# Editing a nanobody against a DUF2188 domain protein

The surface that this nanobody covers is built around one helix, with an adjoining strand and loop. It belongs to a DUF2188 domain-containing protein from Micrococcales, and it mixes small hydrophobic side chains with polar and charged ones. Every structure and outcome here is a computer prediction, and none has been measured.

Target: MSSPRRTTPAHIRFEAHDADWMIATIDDVRIVAAPVPTEQVDAAIGEIVSQLGVRAHIEIHHVDGTIDRRVAHPRQDAEPEEPRT

Starting nanobody: QVQLVETGGGLVQTGGSLRLSCKASGRNFFLYAMGWFRQAPGKERDFVAKITGVLGDKTYADSVKGRFTISRDNASNMVYLLMNNLKPEDTAVYYCAARRGSYTDYVSPEDFDYWGQGTQVTVSS

Modelled complex:
């Protein structure tokens, strides 16, 4: 039995644990179980958004104190590439 | 390419506990979905548990819910299966498995690309 798919946009915060690892939190309450390698944050964003199926507002808090913000979208479900007129 | 090695199997009494370990080699382990399957004599390889890449969402076969716990440690490239309250029907060869990619409903052996050699778990009455 699979869980119902979420429909509301996500908020995902990555916070540096150290120079090598970040901790991701979804919606300020769900801590992602495994730390994310810092150099793989972009791949992790893609995988998280794909699994959640909704767009996400991303905050990345680096060890040097800088904060990057962006929006990530899930990949579109398979649709024909040939649009109908 | 991912290589997987299971350890931690053995003989245990009914009601006992074991923790299986799976060491994964290869790049980008944290992106892989990981699973445990088991095969009893004369039976097909059955799903036990899986944990998604990154998010770490866990899914269990009904027969092990509440007794087994899957977990992963990306820093050491390890996947674990903690088995509590073991029963004779849990006797099987346990296999670690891995797949790369986006979320799907993957509980069949055909959905996993890489496999370990297995570790025997025997639960005596």

Residues are numbered sequentially along each chain, without an antibody numbering scheme. Edits always concern the binder, mostly its binding loops CDR1, CDR2 and CDR3. Each candidate is compared with the working design, the best so far, which at first is the starting nanobody.

## Candidate 1

Glycine goes in place of Asp57 and proline in place of Ser102. Asp57, in CDR2, forms a salt bridge with the target's Arg30, while Ser102, in CDR3, hydrogen-bonds to its Ser50. There is reason to expect weaker binding. The model finds no dependable placement for this variant. Neither new side chain can hydrogen-bond, so either loss could be responsible.

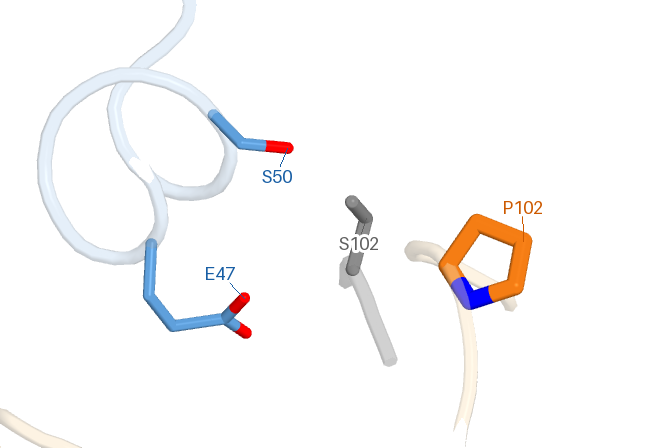
Proline in place of Ser102, overlaid on the earlier pose near target Glu47 and Ser50, with the old side chain gray, the new one orange and target residues blue. Only one of the repeated predictions is pictured each time, with dashes for its possible hydrogen bonds; a bond that most other predictions lack is treated as absent in the text.

## Candidate 2

This candidate has tyrosine in place of Asn28, which hydrogen-bonds from CDR1 to the target's Gln40, and valine in place of Gly56, a CDR2 residue without a lasting contact. Its affinity is estimated to be far below that of the working design. Its pose is uncertain. Both edits add bulk, and valine also restricts the backbone.

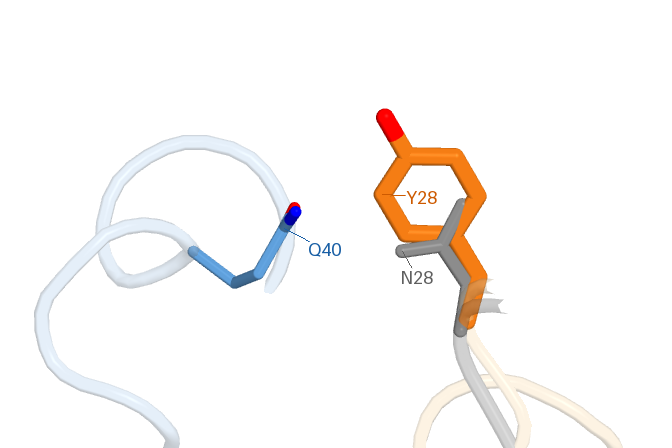
Tyrosine in place of Asn28, overlaid on the earlier pose beside target Gln40.

## Candidate 3

Aspartate goes in place of both Asn28, the partner of target Gln40, and Gly53, whose backbone in CDR2 hydrogen-bonds to target Gln51. Introducing the pair is predicted to lower binding sharply. No clear arrangement emerges. Added negative charge may suit a helix bearing Glu47 poorly, though the edits cannot be judged separately.

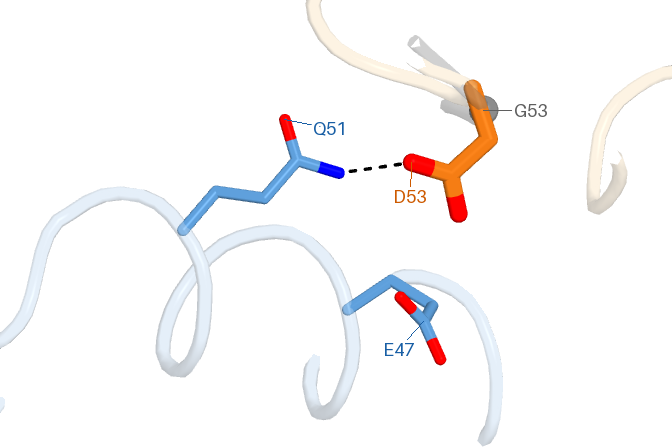
Aspartate in place of Gly53, with target Glu47 and Gln51.

## Candidate 4

The only edit is proline in place of Gly56, which has no persistent contact with the target. Binding drops steeply, according to the model, which cannot seat the variant reliably. Glycine permits backbone angles that proline forbids, so this position probably helps shape CDR2 for its neighbors' contacts.

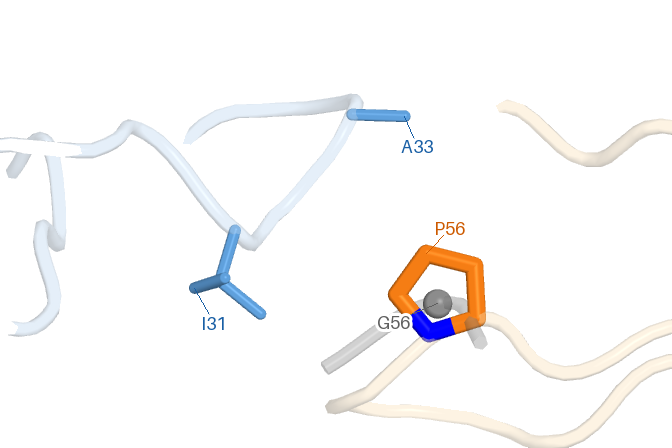
Proline in place of Gly56, with target Ile31 and Ala33.

## Candidate 5

Here proline stands in place of Asp57, the salt-bridge partner of target Arg30, and arginine in place of Gly101, which grazes target Glu47 from CDR3. With these edits, the binder is expected to hold the target much more loosely. The docking is unresolved. Arginine could in principle pair with glutamate, but it may be too large here, and proline removes an existing charge pair.

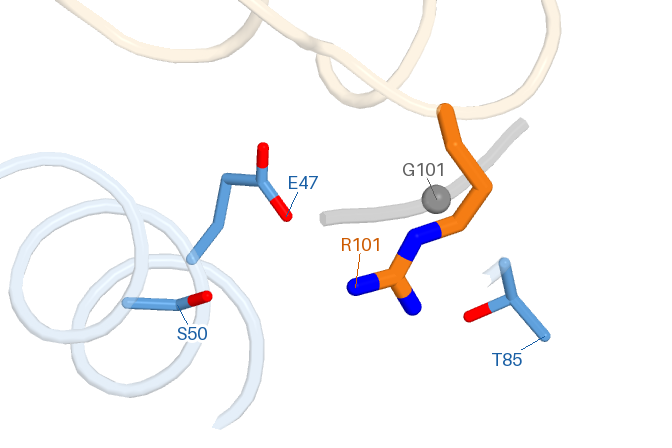
Arginine in place of Gly101, with target Glu47, Ser50 and Thr85.

## Candidate 6

Tryptophan goes in place of both Phe30 and Tyr103, and glycine in place of Ser102. Phe30, in CDR1, rests against the target's Pro37, Gln40 and Ala44. In CDR3, Ser102 hydrogen-bonds to target Ser50 and Tyr103 brushes target Arg5. Weaker binding is to be expected. With no trustworthy pose, crowding by the larger rings and loss of the serine hydroxyl both remain possible causes.

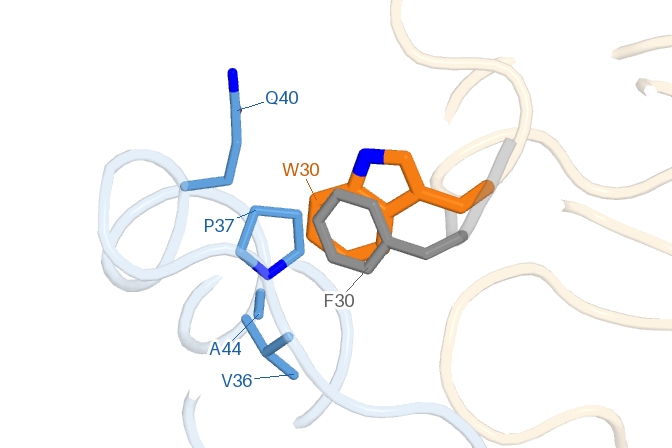
Tryptophan in place of Phe30, with target Val36, Pro37, Gln40 and Ala44.

## Candidate 7

The edits are tyrosine in place of Thr52, leucine in place of Gly56 and glutamine in place of Tyr103. Thr52, in CDR2, lies against target Gln51 and hydrogen-bonds to it. Gly56 has no regular partner, and Tyr103 skims target Arg5. Estimated affinity is much lower than the working design's, and the placement is doubtful. Tyrosine may not fit the threonine's space, and Gly56 is again replaced.

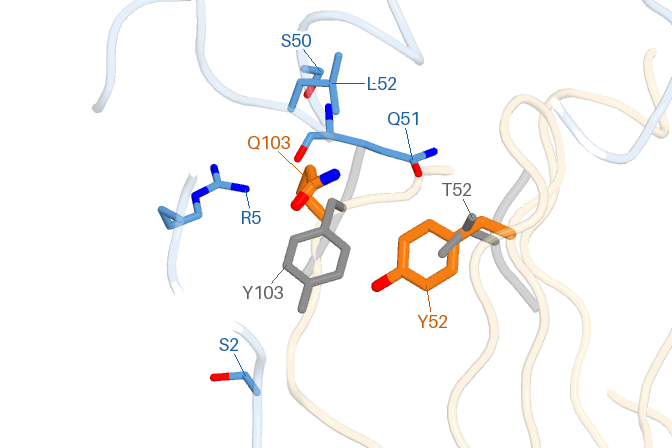
Glutamine in place of Tyr103 and tyrosine in place of Thr52, overlaid on the earlier pose near target Arg5, Ser50 and Gln51.

## Candidate 8

Valine goes in place of Leu31, which meets target Ala43 from CDR1, and lysine in place of Val54, which nestles against target Ala44, Glu47 and Ile48 from CDR2. Introducing both is predicted to cut binding greatly. The model settles on no pose. Valine shortens one hydrophobic contact, while lysine may bury a charge at the other.

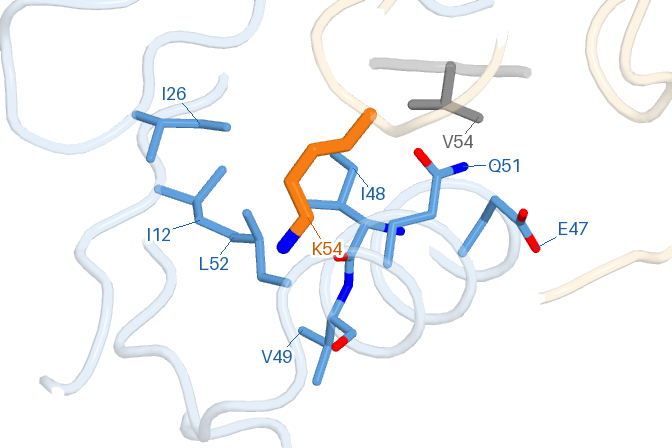
Lysine in place of Val54, overlaid on the earlier pose near target Glu47, Ile48 and Gln51.

## Candidate 9

This candidate carries arginine in place of Gly53, whose backbone bonds to target Gln51, and glutamate in place of Leu55, which leans on target Ile48 and Gln51. Modelled binding falls a long way, and no credible complex results. Two charges in this closely fitted part of CDR2 would probably be costly to strip of water.

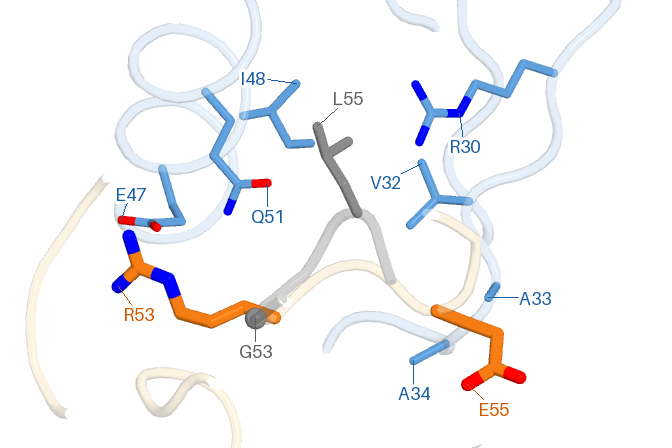
Arginine in place of Gly53 and glutamate in place of Leu55, overlaid on the earlier pose near target Arg30, Glu47, Ile48 and Gln51.

## Candidate 10

Isoleucine goes in place of Phe30, which covers target Pro37, Gln40 and Ala44, and alanine in place of Tyr103, which just reaches target Arg5. Once so edited, the binder is predicted to bind far more loosely. Its position is poorly defined. Both edits remove aromatic rings, whose flat faces may matter beyond their hydrophobicity.

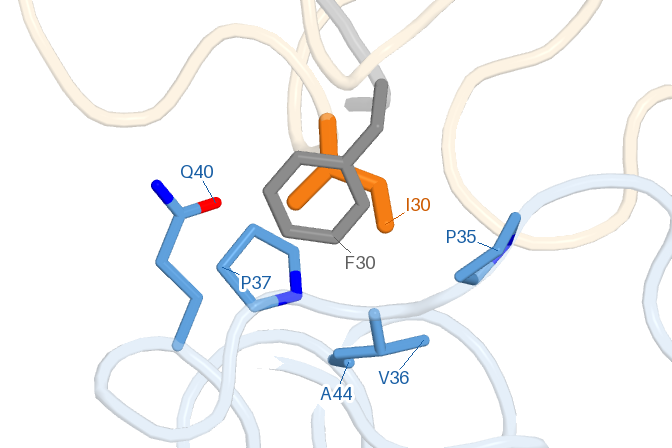
Isoleucine in place of Phe30, with target Pro37, Gln40 and Ala44.

## Candidate 11

The edits all fall in CDR3: serine in place of Gly101, isoleucine in place of Thr104 and serine in place of Asp113. Gly101 grazes target Glu47, and the other two have no stable contact. There is reason to expect stronger binding, and this becomes the working design.

The pose shifts. The Ser101 backbone hydrogen-bonds to target Glu47 and Arg75, Ser113 brushes target Arg84, and Ile104 finds no consistent partner. Elsewhere, the binder's Arg100 forms a salt bridge with Glu47, its Leu31 packs against that same glutamate, and its Leu55 reaches target Val32. The gain plausibly comes from this reseating, though no single edit can claim it.

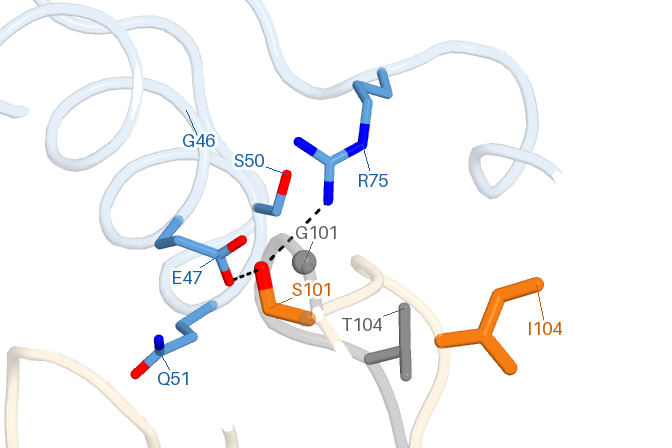
Serine in place of Gly101 and isoleucine in place of Thr104, with the old binder overlaid on the new pose near target Glu47, Ser50 and Arg75.

## Candidate 12

Arginine goes in place of Asn28, alanine in place of Gly53 and leucine in place of Tyr103. The first two hydrogen-bond to target Gln40 and Gln51 respectively, and Tyr103 now lies against the target's own Gly53 and Asp77. Affinity is estimated to be far below the working design's.

Ala53 keeps the backbone bond and meets target Glu47, but Arg28 only skims Gln40 and Leu103 scarcely reaches Asp77. The pose moves, and the binder's Leu31, Arg100 and Ser101 lose their packing, salt bridge and hydrogen bond with Glu47, which probably explains the decline.

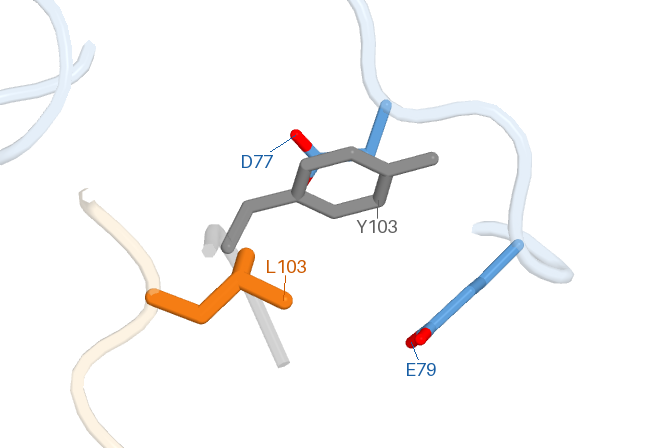
Leucine in place of Tyr103, with the old binder overlaid on the new pose near target Asp77 and Glu79.

## Candidate 13

The single edit is arginine in place of Ser113, which lightly touches target Arg84. Introducing it is predicted to raise binding, and it is carried forward.

Arg113 lies along target Glu79 and forms a salt bridge with it. The binder's Arg100 backbone also bonds to Glu79, its Tyr32 meets target Glu82, and its Asp57 gains a hydrogen bond to target Gln51. A long, positive side chain appears to suit the target's acidic tail.

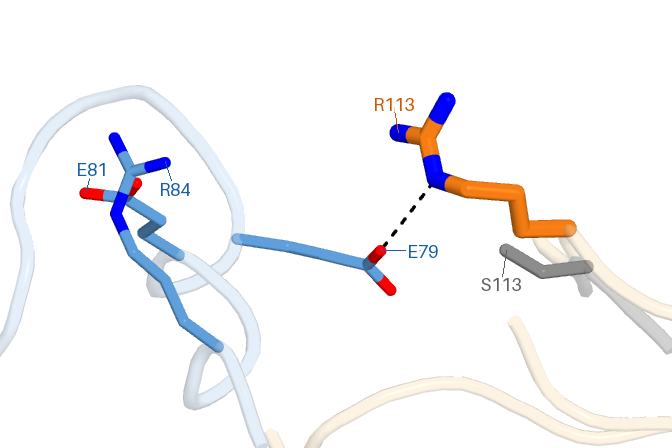
Arginine in place of Ser113, with target Glu79, Glu81 and Arg84.

## Candidate 14

Leucine goes in place of Arg27, which rests on target Thr85 from CDR1, and threonine in place of Ser101, whose backbone bonds to target Glu47 and Arg75. Binding rises in the model, and both edits join the working design.

Thr101 keeps those bonds and adds hydrogen bonds to the side chain and backbone of Glu47. Leu27 only grazes target Glu82, and the binder's Phe30 slips off target Gln40. Threonine's branch may hold its hydroxyl in a useful orientation, although a contribution from leucine cannot be excluded.

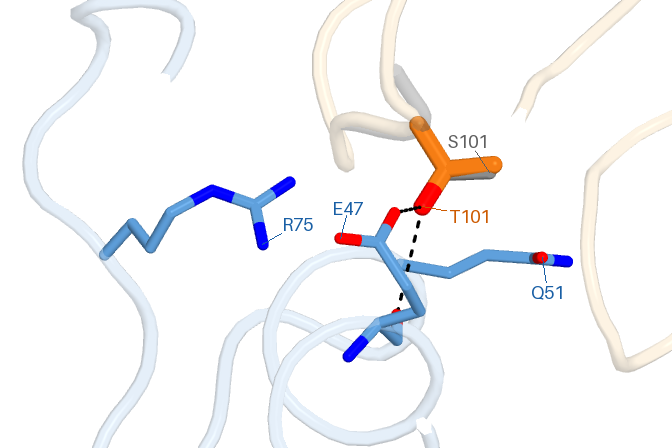
Threonine in place of Ser101, with target Glu47, Gln51 and Arg75.

## Candidate 15

Glycine stands in place of Leu31, which packs against target Ala43 and Glu47. With this edit alone, the binder is expected to bind much more loosely.

Gly31 hardly reaches Glu47, and the pose shifts. The binder's Phe30 gains contact with target Gln40 and Ala44, but its Leu55 loses a backbone bond to target Arg30, its Arg100 stops packing on Glu47, and its Thr101 loses a backbone bond there. Leucine seems to brace the binder against the helix.

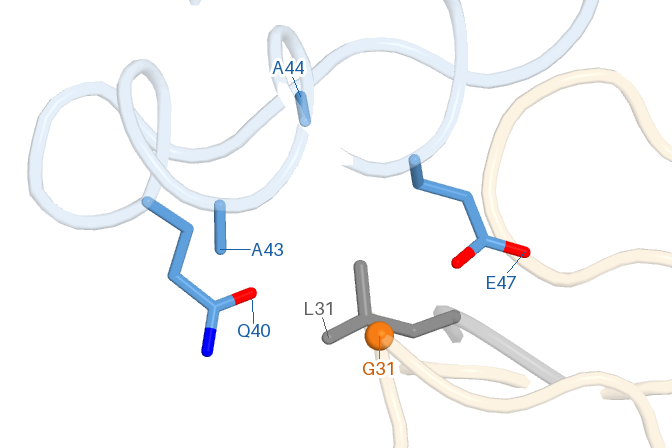
Glycine in place of Leu31, with target Ala43, Ala44 and Glu47.

## Candidate 16

Phenylalanine goes in place of Asn28, still bonded to target Gln40, and tyrosine in place of Leu55. That leucine now sits among the target's Ile26, Arg30, Val32, Ile48 and Gln51, with its backbone bonded to Arg30. There is reason to expect far weaker binding. No convincing pose is found. Tyrosine may overfill the hollow between strand and helix, while phenylalanine gives up a hydrogen bond.

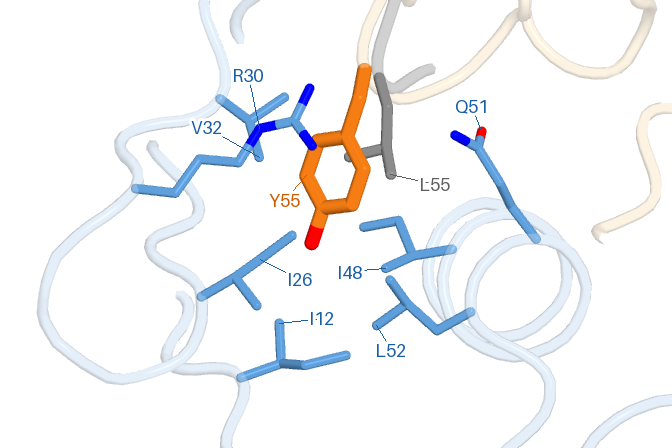
Tyrosine in place of Leu55, overlaid on the earlier pose near target Ile26, Arg30, Val32 and Ile48.

## Candidate 17

The edits are threonine in place of Asp57, glycine in place of Thr101 and serine in place of Arg113. On the target, Asp57 engages Arg30 and Gln51, Thr101 bonds to Glu47 and Arg75, and Arg113 lies against Glu79. Estimated affinity falls far below the working design's, and the binding mode is unclear. The variant strips side chains from several separate contacts, so the loss may be cumulative.

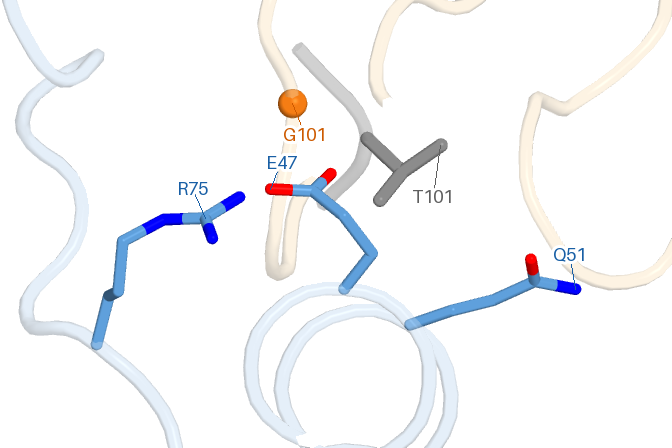
Glycine in place of Thr101, overlaid on the earlier pose near target Glu47, Gln51 and Arg75.

## Candidate 18

Serine goes in place of Asn28, the hydrogen-bond partner of target Gln40, and tyrosine in place of Arg113, which lies against target Glu79. Introducing them is predicted to leave binding about the same, and the working design stands.

Ser28 only brushes Gln40, and Tyr113 makes no lasting contact. The contacts do not explain this tolerance, but it suggests that neither original side chain is indispensable.

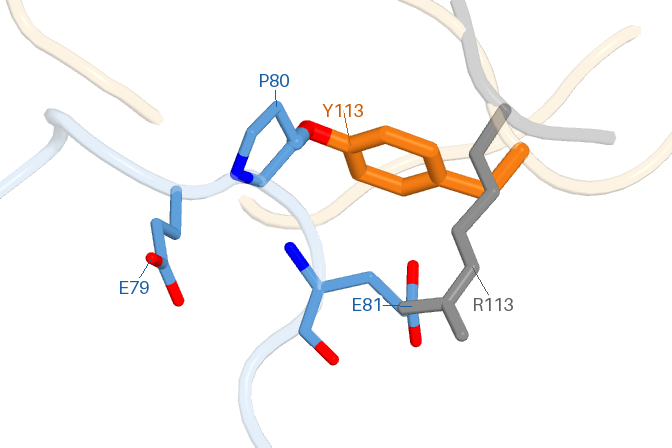
Tyrosine in place of Arg113, with target Glu79, Pro80 and Glu81.

## Candidate 19

This candidate has leucine in place of Phe30, now resting on target Val36 and Pro37, and glycine in place of Asp57, which engages target Arg30 and Gln51. Computed binding drops sharply, and the model offers no secure placement. Losing the ring, the salt bridge or both could account for it.

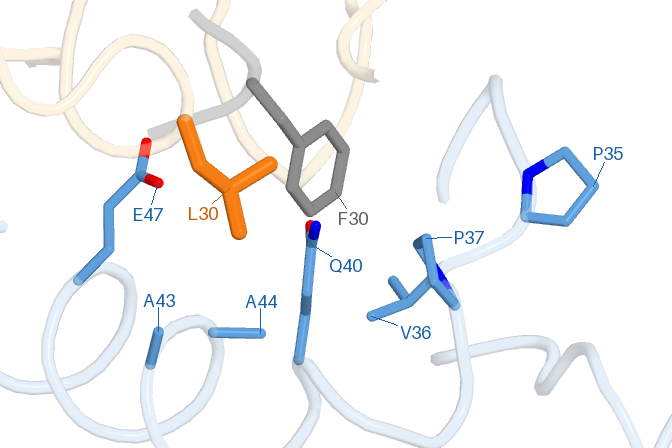
Leucine in place of Phe30, with target Val36, Pro37 and Gln40.

## What the target wants from a binder

The best design is candidate 14, with leucine in place of Arg27, threonine in place of Gly101, isoleucine in place of Thr104 and arginine in place of Asp113. It is predicted to bind far better than the starting nanobody, although confidence in its modelled interface is only moderate.

Final nanobody: QVQLVETGGGLVQTGGSLRLSCKASGLNFFLYAMGWFRQAPGKERDFVAKITGVLGDKTYADSVKGRFTISRDNASNMVYLLMNNLKPEDTAVYYCAARRTSYIDYVSPEDFRYWGQGTQVTVSS

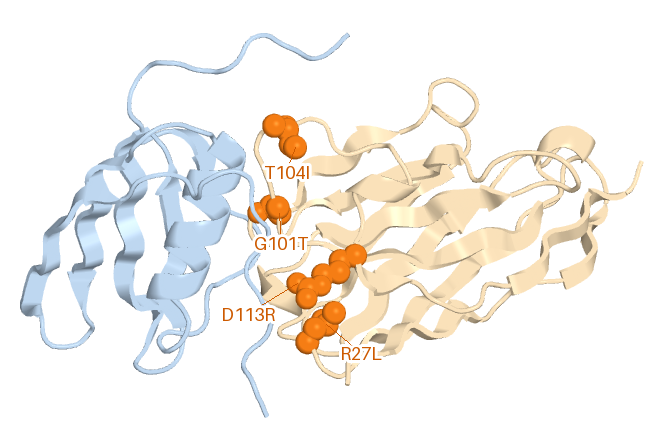
The final complex, with the target pale blue, the binder pale orange and the side chains that differ from the start shown as orange spheres.

The predictions favor a binder that surrounds the target's Glu47, using leucine at 31 for packing, arginine at 100 for a salt bridge and a small hydroxyl-bearing residue at 101. Aliphatic side chains at binder positions 54 and 55 cover target Ile48 and the neighboring strand, while Thr52 and Asp57 supply polar partners for target Gln51 and Arg30. The binder's aromatic Phe30 and Tyr103 flank this core. Arginine at 113 is favored over serine beside the acidic tail, though tyrosine is tolerated there together with serine at 28.

The clearest things to avoid, each tested alone, are removing the side chain of Leu31 and putting proline at 56. Evidence from combined edits also weighs against replacing the binder's Gly53, Gly56, Asp57, Phe30 or Tyr103, placing large residues at 28, and adding charge or bulk to the hydrophobic tip of CDR2.